How does a small protein cover a patch of hydrophobic side chains while satisfying the charges scattered around it? That is the problem posed by this site on a DUF930 domain-containing protein from Pseudomonadota. Its helices present methionine, valine and leucines alongside polar and charged groups, which are costly to bury without a partner.

The target sequence is: MRIISYFFMMLVAAGAAMGGANDAFADASMDRVLEKLDPEERAHQACSLRGLDAIRKGTHLKAIDRLKTSSRSLATFKDNVVMANGAALRAGKHWYALTYKCTVSDDQMKAKTFDFKLGAEIPEDKWEDFGLWK

We start from this 94-residue minibinder: MKSIIIHIDDKSEPRVKEALRKVFSEEEIKKRVKFYDDPEKGEELLEKSKGFAIGLYLDPDGDPDPDYDLLKKYGAIYVSEKNFEKILEELKKE

This is the structural model for those sequences.
């Protein structure tokens, strides 16, 4: 696993050239930089990227563009598992309650699984308390 | 020497620039660092240069949230406030 950022070129090259994210910039240099992030920070980034894709494919919501991991409660990270029981998802300038569980690779560079449950819309008068914005 | 392409907005800009001055000289910043706030400008910079794309990820209560689609497209990373100077030190070596 190299770079969390998976572009079309990365996905196309997954059949041959891209065990990492080499199409946009140098993989080895970015891997050294990513190794300096805390493991939990890497995990959250990987889970958020995979999660946005999974939720877009798994729901009818349009214009999904933000995932906040720790909105209504703090997420936890233990044993390469992110548990986010108080997450929030923005779609079309509305926020929705979100719960998810994400497992990551041993180096926290990839999300291996992402399971979620979408909840009710969060009323706007709660956004400030939950760290949400327009 | 690789370019460092940094996403900024009104809320992150002062924090990013403060961290840059702690790690880089003014001359190094002019030579290596490019900023963008508009995703189309960010895309243009990344296509024209072979460098690192990073953004500052503010705390969960902070603003703005990262543009994960742009990050995914170009292999960029977002770095938390507590790690940002440390990551800049690593990029300086490149």
């Amino acid at each position: 696993m190299r770079i969390i950022s998976y572009f079309f070129m990365m996905l196309v090259a997954a059949g041959a050239a891209m065990g990492g994210a080499n199409d946009a910039f140098a993989d080895a240099s970015m891997d050294r930089v990513l190794e300096k992030l805390d493991p939990e920070e890497r995990a959250h980034q990987a889970c958020s990227l995979r999660g946005l894709d999974a939720i877009r494919k798994g729901t009818h919501l349009k214009a999904i563009d933000r995932l906040k991991t720790s909105s209504r409660s703090l997420a936890t990270f233990k044993d390469n598992v992110v548990m986010a029981n108080g997450a929030a998802l923005r779609a079309g300038k509305h926020w929705y309650a979100l719960t998810y569980k994400c497992t990551v690779s041993d180096d926290q560079m990839k999300a291996k699984t992402f399971d979620f449950k979408l909840g009710a819309e969060i009323p706007e008068d709660k956004w400030e308390d939950f760290g949400l914005w327009k | 020497m690789k370019s460092i392409i940094i996403h900024i907005d009104d809320k992150s800009e002062p924090r990013v620039k403060e961290a840059l001055r702690k790690v880089f000289s003014e001359e190094e910043i002019k030579k290596r660092v490019k900023f963008y706030d508009d995703p189309e400008k960010g895309e243009e910079l990344l296509e024209k240069s072979k460098g690192f794309a990073i953004g500052l990820y503010l705390d969960p209560d902070g603003d703005p949230d990262p543009d994960y689609d742009l990050l995914k497209k170009y292999g960029a990373i977002y770095v938390s406030e507590k790690n940002f100077e440390k990551i800049l030190e690593e990029l300086k070596k490149e």

Every structure and outcome here is a computed prediction, with nothing measured at the bench.

At the outset, the binder's fourth strand lays Ile77 and Val79 against target Met30, Leu34 and Leu37. Its fourth helix brings Tyr68 to target Leu49 and Leu52, and its fifth runs past target Val33 and Lys36. Each variant makes one mutation in the current lead, the best binder so far, and only improvements are carried forward.

We begin with Glu94 to Tyr, which is predicted to boost binding greatly. The glutamate, at the binder's C-terminus, forms a salt bridge with target Arg32. Tyrosine instead lies against target Ser29 and Val33 and hydrogen bonds to the backbone of Ser29 and Met30. A ring with a polar tip plausibly suits the edge of a hydrophobic patch, though the whole binder also docks differently. This variant becomes the current lead.

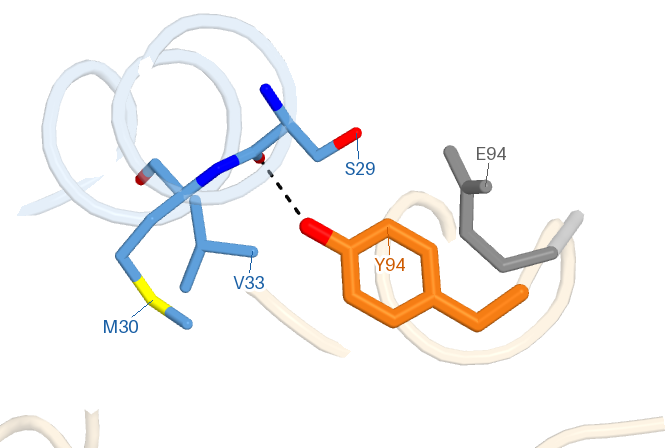
Glu94 to Tyr, with the old binder laid onto the new pose, shows the old side chain in gray, the new in orange, and target Ser29, Met30 and Val33 in blue. In every panel, a dashed line is a polar contact in that particular model; the text goes by what most predictions agree on, which may be fewer bonds.

Gly75 to Ile gives a large predicted loss. This loop glycine only grazes target Met10, Leu11, Val12 and Met30, whereas isoleucine meets target Phe25 in a different binding arrangement. A branched side chain may not fit here, or the loop may need a backbone shape that glycine adopts more easily.

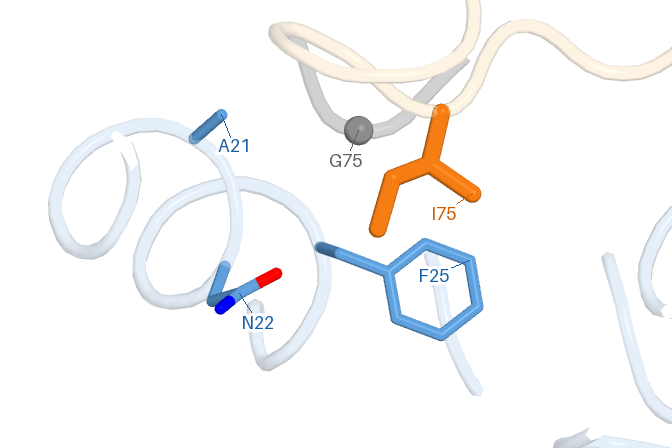
Gly75 to Ile near target Ala21, Asn22 and Phe25, with the old binder overlaid on the new pose.

Lys72 to Arg, in the fourth helix, is predicted to be neutral. In the current lead, the lysine just brushes target Leu49. Arginine rests against that leucine and forms a salt bridge with target Asp53, while binder Pro64 reaches target His44. But the arginine also approaches the positive charge of target Arg56, so attraction and repulsion may cancel. Lysine stays.

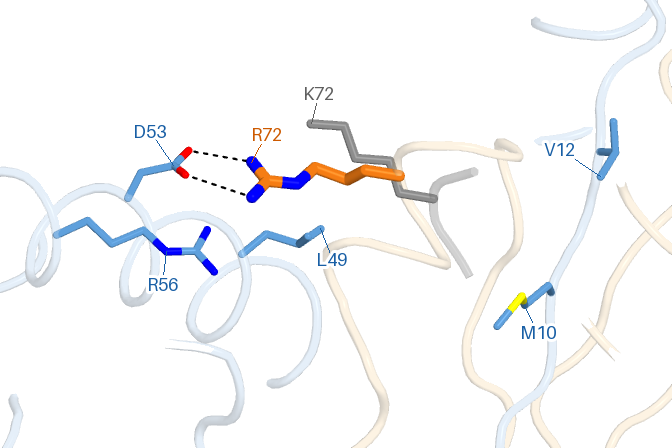
Lys72 to Arg among target Met10, Val12, Leu49, Asp53 and Arg56.

In the fifth helix, Ile87 to Phe is predicted to diminish binding sharply. Both side chains contact target Val33, but the binder moves: its Lys82 loses a salt bridge to target Asp38, and its Asn83 lets go of target Leu37 and the Asp38 backbone. The larger ring seems to displace its neighbours along the helix.

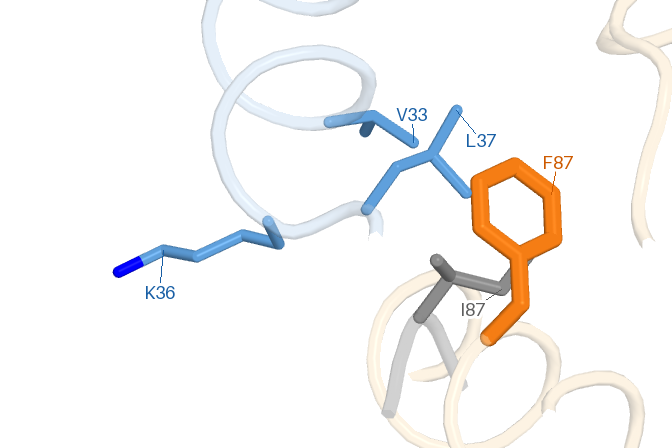
Ile87 to Phe beside target Val33, Lys36 and Leu37.

Lys73 to Met, back in the fourth helix, is predicted to be strongly deleterious. Neither residue holds a lasting contact with the target. The binder nevertheless slides, its Lys86 and Ile87 gaining contacts around target Lys36 while its Tyr68 leaves target Leu49 and its Tyr78 loses packing against target Glu41 and Gln45. What triggers the movement is unclear.

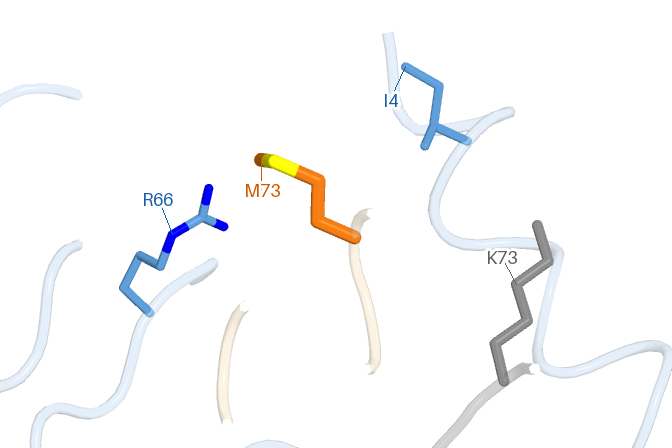
Lys73 to Met with target Ile4 and Arg66, the old binder superimposed on the new pose.

With Tyr57 to Glu, in the third strand, the predicted loss is large. Tyrosine nestles against target Tyr6 and Phe8, near the target's N-terminus. Glutamate finds no stable partner, and the binder docks another way. A small carboxylate is probably a poor substitute for a ring among aromatic neighbours.

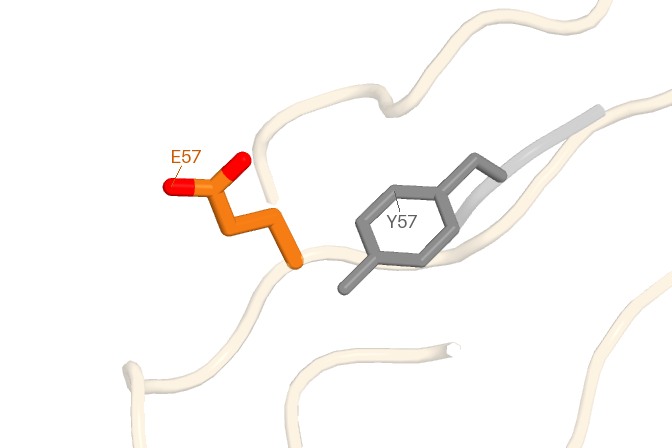
Tyr57 to Glu, with the old binder laid onto the new pose and no target residue near enough to draw.

Asp37 to Glu leaves predicted binding essentially unchanged. The mutation lengthens a loop side chain while preserving its charge, and although the pose adjusts, neither version engages the target consistently. We keep the aspartate.

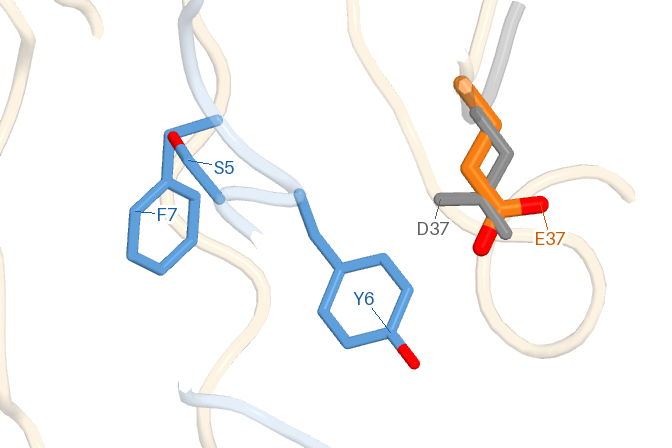
Asp37 to Glu near target Ser5, Tyr6 and Phe7.

For Asp61 to His, the prediction is neutral. This loop position has no persistent target partner before or after, which may be why trading a carboxylate for an imidazole matters little despite some movement of the binder. The current lead stands.

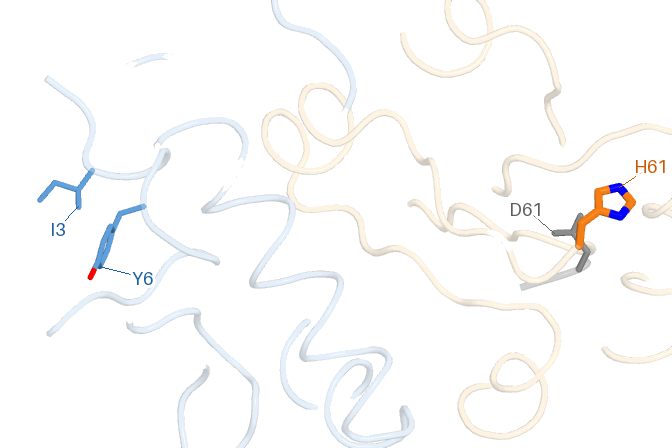
Asp61 to His with target Ile3 and Tyr6.

His7 to Val, in the first strand, is predicted to be deleterious. Histidine lies along target Tyr6, Phe7 and Phe8 and hydrogen bonds to the Phe7 backbone. Valine retains only the Phe8 contact. It generally suits strands, but its shorter reach and lack of a polar group probably count against it here.

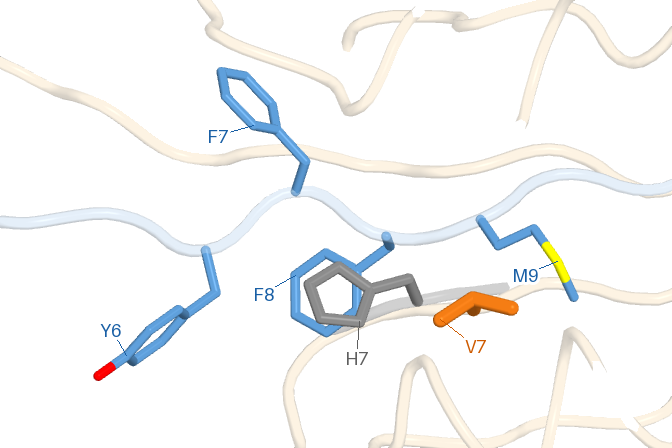
His7 to Val alongside target Tyr6, Phe7, Phe8 and Met9.

Asp67 to Glu brings a predicted loss. The loop aspartate sits against target Arg66 and forms a salt bridge with it, while glutamate makes only glancing contact. As the pose shifts, binder Lys82 also loses its bridge to target Asp38. With the charge unchanged, the likely lesson is that this pairing depends on side-chain length.

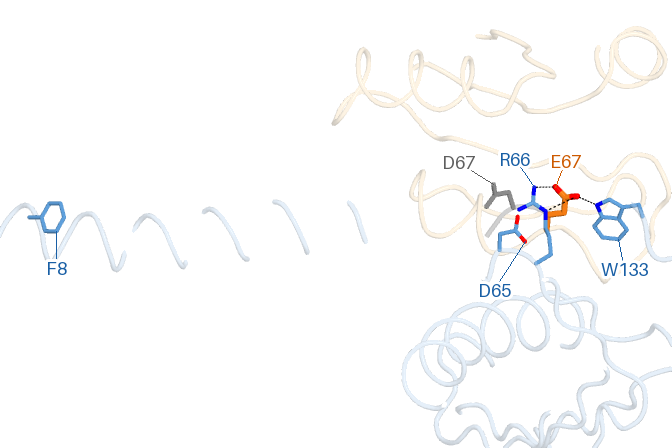
Asp67 to Glu near target Phe8, Asp65, Arg66 and Trp133.

Asp9 to Gln is predicted to diminish binding substantially. Neither loop residue has a regular target contact, so there is no direct explanation. Farther away, binder Asn83 loses its hold on target Asp38 and binder Tyr78 its packing against target Gln45. New contacts around target Lys36 and Leu37 apparently do not compensate.

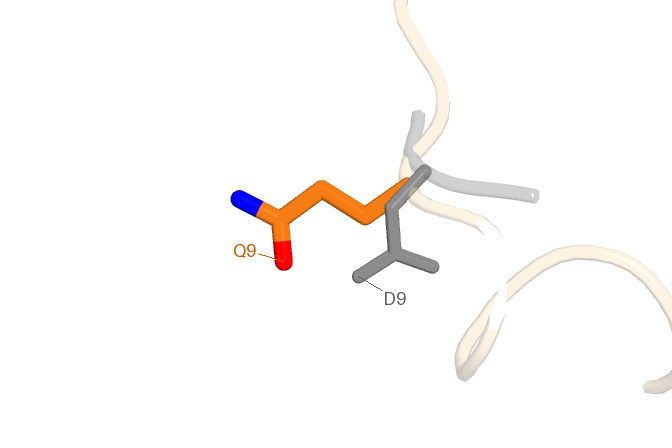
Asp9 to Gln, with the old binder overlaid on the new pose and no target residue in drawing range.

In the fourth strand, Ile77 to Glu is predicted to be deleterious. Isoleucine fits against target Met30, Val33 and Leu34. Glutamate still reaches the methionine and leucine but misses the valine, and binder Tyr78 slips off target Glu41. Stripping water from a carboxylate on this greasy surface probably adds to the cost.

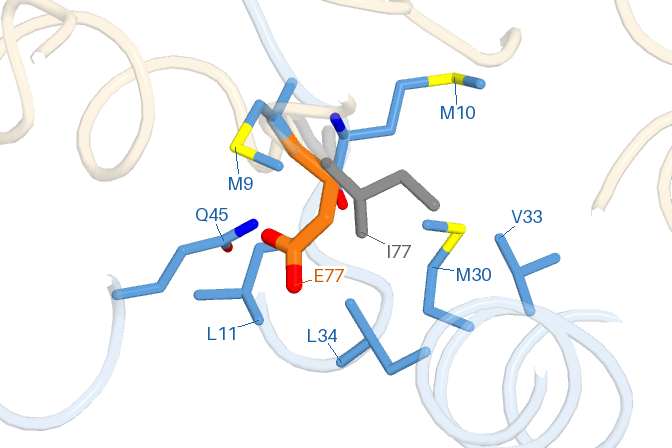
Ile77 to Glu amid target residues including Met30, Val33, Leu34 and Gln45.

Pro64 to Glu is predicted to be beneficial. The pose shifts, yet neither residue in this loop keeps a contact with the target, so the contacts leave the gain unexplained. Removing proline might let the loop relax, or extra negative charge might suit target Arg66 and Lys68 at a distance. Glu64 joins Tyr94 in the current lead.

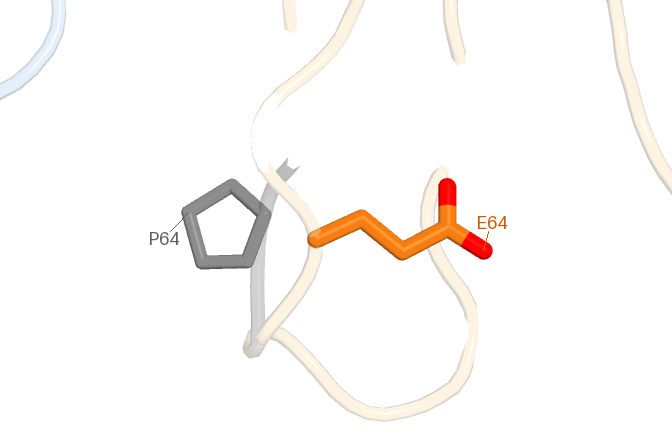
Pro64 to Glu, with no target residue close enough to appear.

Asp61 to Asn produces a predicted loss. The position remains without a steady partner, but distant binder Tyr94 loses its hydrogen bond to the backbone of target Met30. Since histidine is tolerated here in the earlier lead, losing the negative charge is not a sufficient explanation.

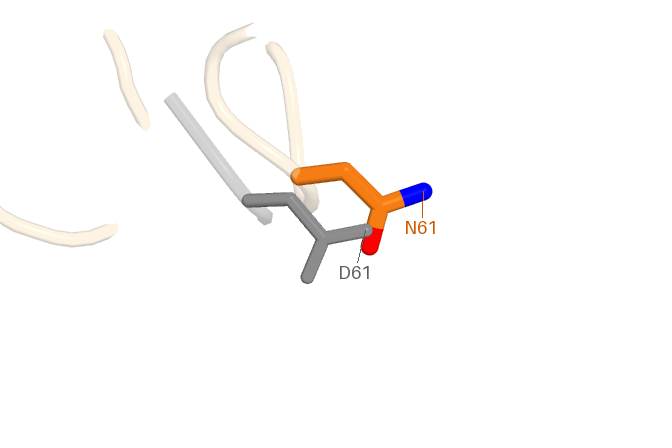
Asp61 to Asn, with no target residue within drawing distance.

Glu90 to His, in the fifth helix, is predicted to be highly deleterious. Glutamate lies across target Arg32 and Val33, whereas histidine touches only the arginine. Binder Tyr94 also loses its hydrogen bonds to the target backbone, and binder Asp63 its bond to target Lys68. The glutamate may help seat this helix so that the terminal tyrosine can reach its partners.

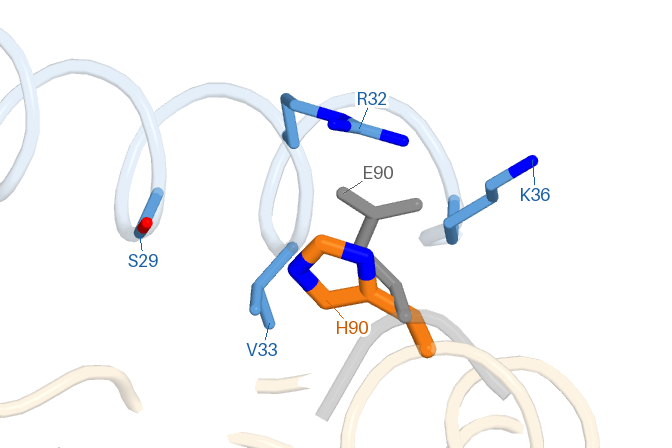
Glu90 to His beside target Ser29, Arg32, Val33 and Lys36.

Lys50 to Pro is predicted to diminish binding. Neither residue settles against the target, but the binder shifts and its Tyr94 gives up the hydrogen bond to target Met30. Proline may constrain this loop unfavorably, although the contacts cannot establish that.

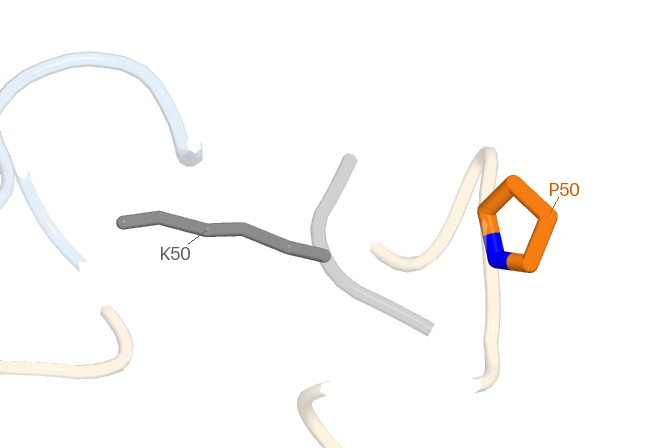
Lys50 to Pro, with the old binder superimposed on the new pose and no target residue near enough to show.

Asn83 to Ser, in the fifth helix, carries a heavy predicted loss. Asparagine tucks against target Leu37, Asp38 and Glu41, hydrogen bonding to Glu41 and to the Asp38 backbone. Serine preserves only the bond to Glu41. It appears too short to span the target's loop and the adjoining helix.

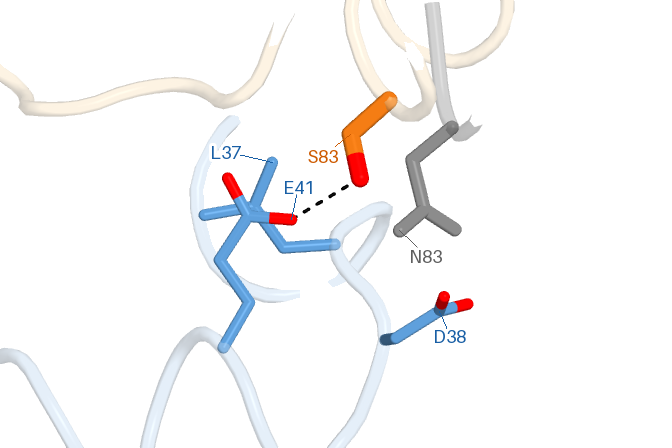
Asn83 to Ser facing target Leu37, Asp38 and Glu41.

Tyr78 to Arg, in the fourth strand, is predicted to diminish binding severely. Tyrosine rests on target Glu41 and Gln45, and its backbone hydrogen bonds to Gln45. Arginine keeps the Gln45 interactions, but loses Glu41 rather than forming a salt bridge with it, and binder Asn83 loses packing too. The ring's shape seems more useful here than an opposite charge.

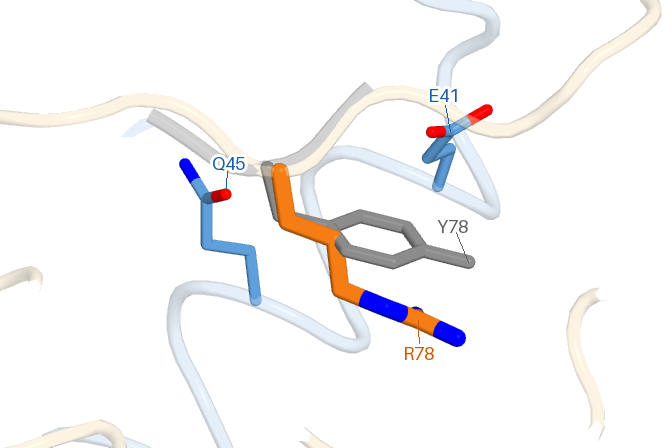
Tyr78 to Arg with target Glu41 and Gln45.

Pro66 to Met results in a large predicted loss. Both residues merely skim target Arg66, but binder Asp63 loses its backbone hydrogen bond to target Lys68, binder Asp65 no longer lies against that lysine, and binder Ile54 leaves target Met30. Proline's rigidity may hold this loop where its neighbours can engage.

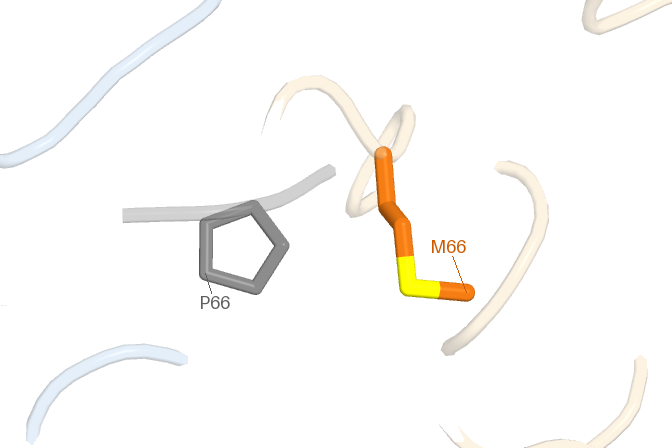
Pro66 to Met, with the old binder laid onto the new pose and no target residue drawn.

The best design overall therefore carries Glu94 to Tyr and Pro64 to Glu. It represents a large predicted gain over the start, and its interface is modelled with confidence.

Its sequence is: MKSIIIHIDDKSEPRVKEALRKVFSEEEIKKRVKFYDDPEKGEELLEKSKGFAIGLYLDPDGDEDPDYDLLKKYGAIYVSEKNFEKILEELKKY

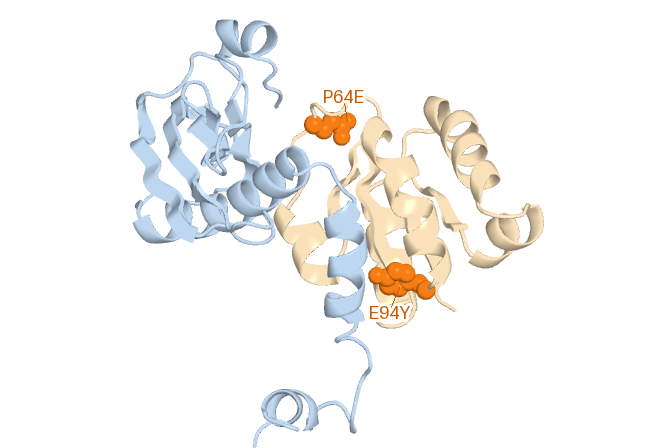
The whole final complex, with the target in pale blue, the binder in pale orange, and binder Glu64 and Tyr94 as orange spheres.

So what does this target want? Over its Met30, Val33, Leu34 and Leu37, the predictions favor aliphatic side chains, supplied by binder Ile54, Ile77, Val79 and Ile87. At the edge of that patch they favor binder Tyr94, which combines packing with hydrogen bonds to the target backbone, with binder Glu90 nearby. Around target Asp38, Glu41 and Gln45, the preferred model uses the ring of binder Tyr78 and the hydrogen bonding of binder Ser80 and Asn83, while binder Tyr68 covers target Leu49.

The target's basic residues are met by short acidic side chains: binder Asp65, Asp67 and Asp69 pair with target Lys68, Arg66 and Arg56, respectively. In that stretch of the binder, the predictions favor glutamate at 64 and proline at 66. They also favor keeping binder His7 and Tyr57, although their contacts with the target's N-terminal aromatics are not part of the final interface.

In the binder, the predictions argue against a carboxylate at 77, added bulk at 75 or 87, arginine at 78, a longer acid at 67 and a shorter side chain at 83. They also caution against treating positions without contacts, such as 9, 50 and 73, as free to change. Extra contacts near target Lys36 repeatedly accompany losses elsewhere, so what the predictions favor is a pose that holds the hydrophobic patch and its polar border at the same time.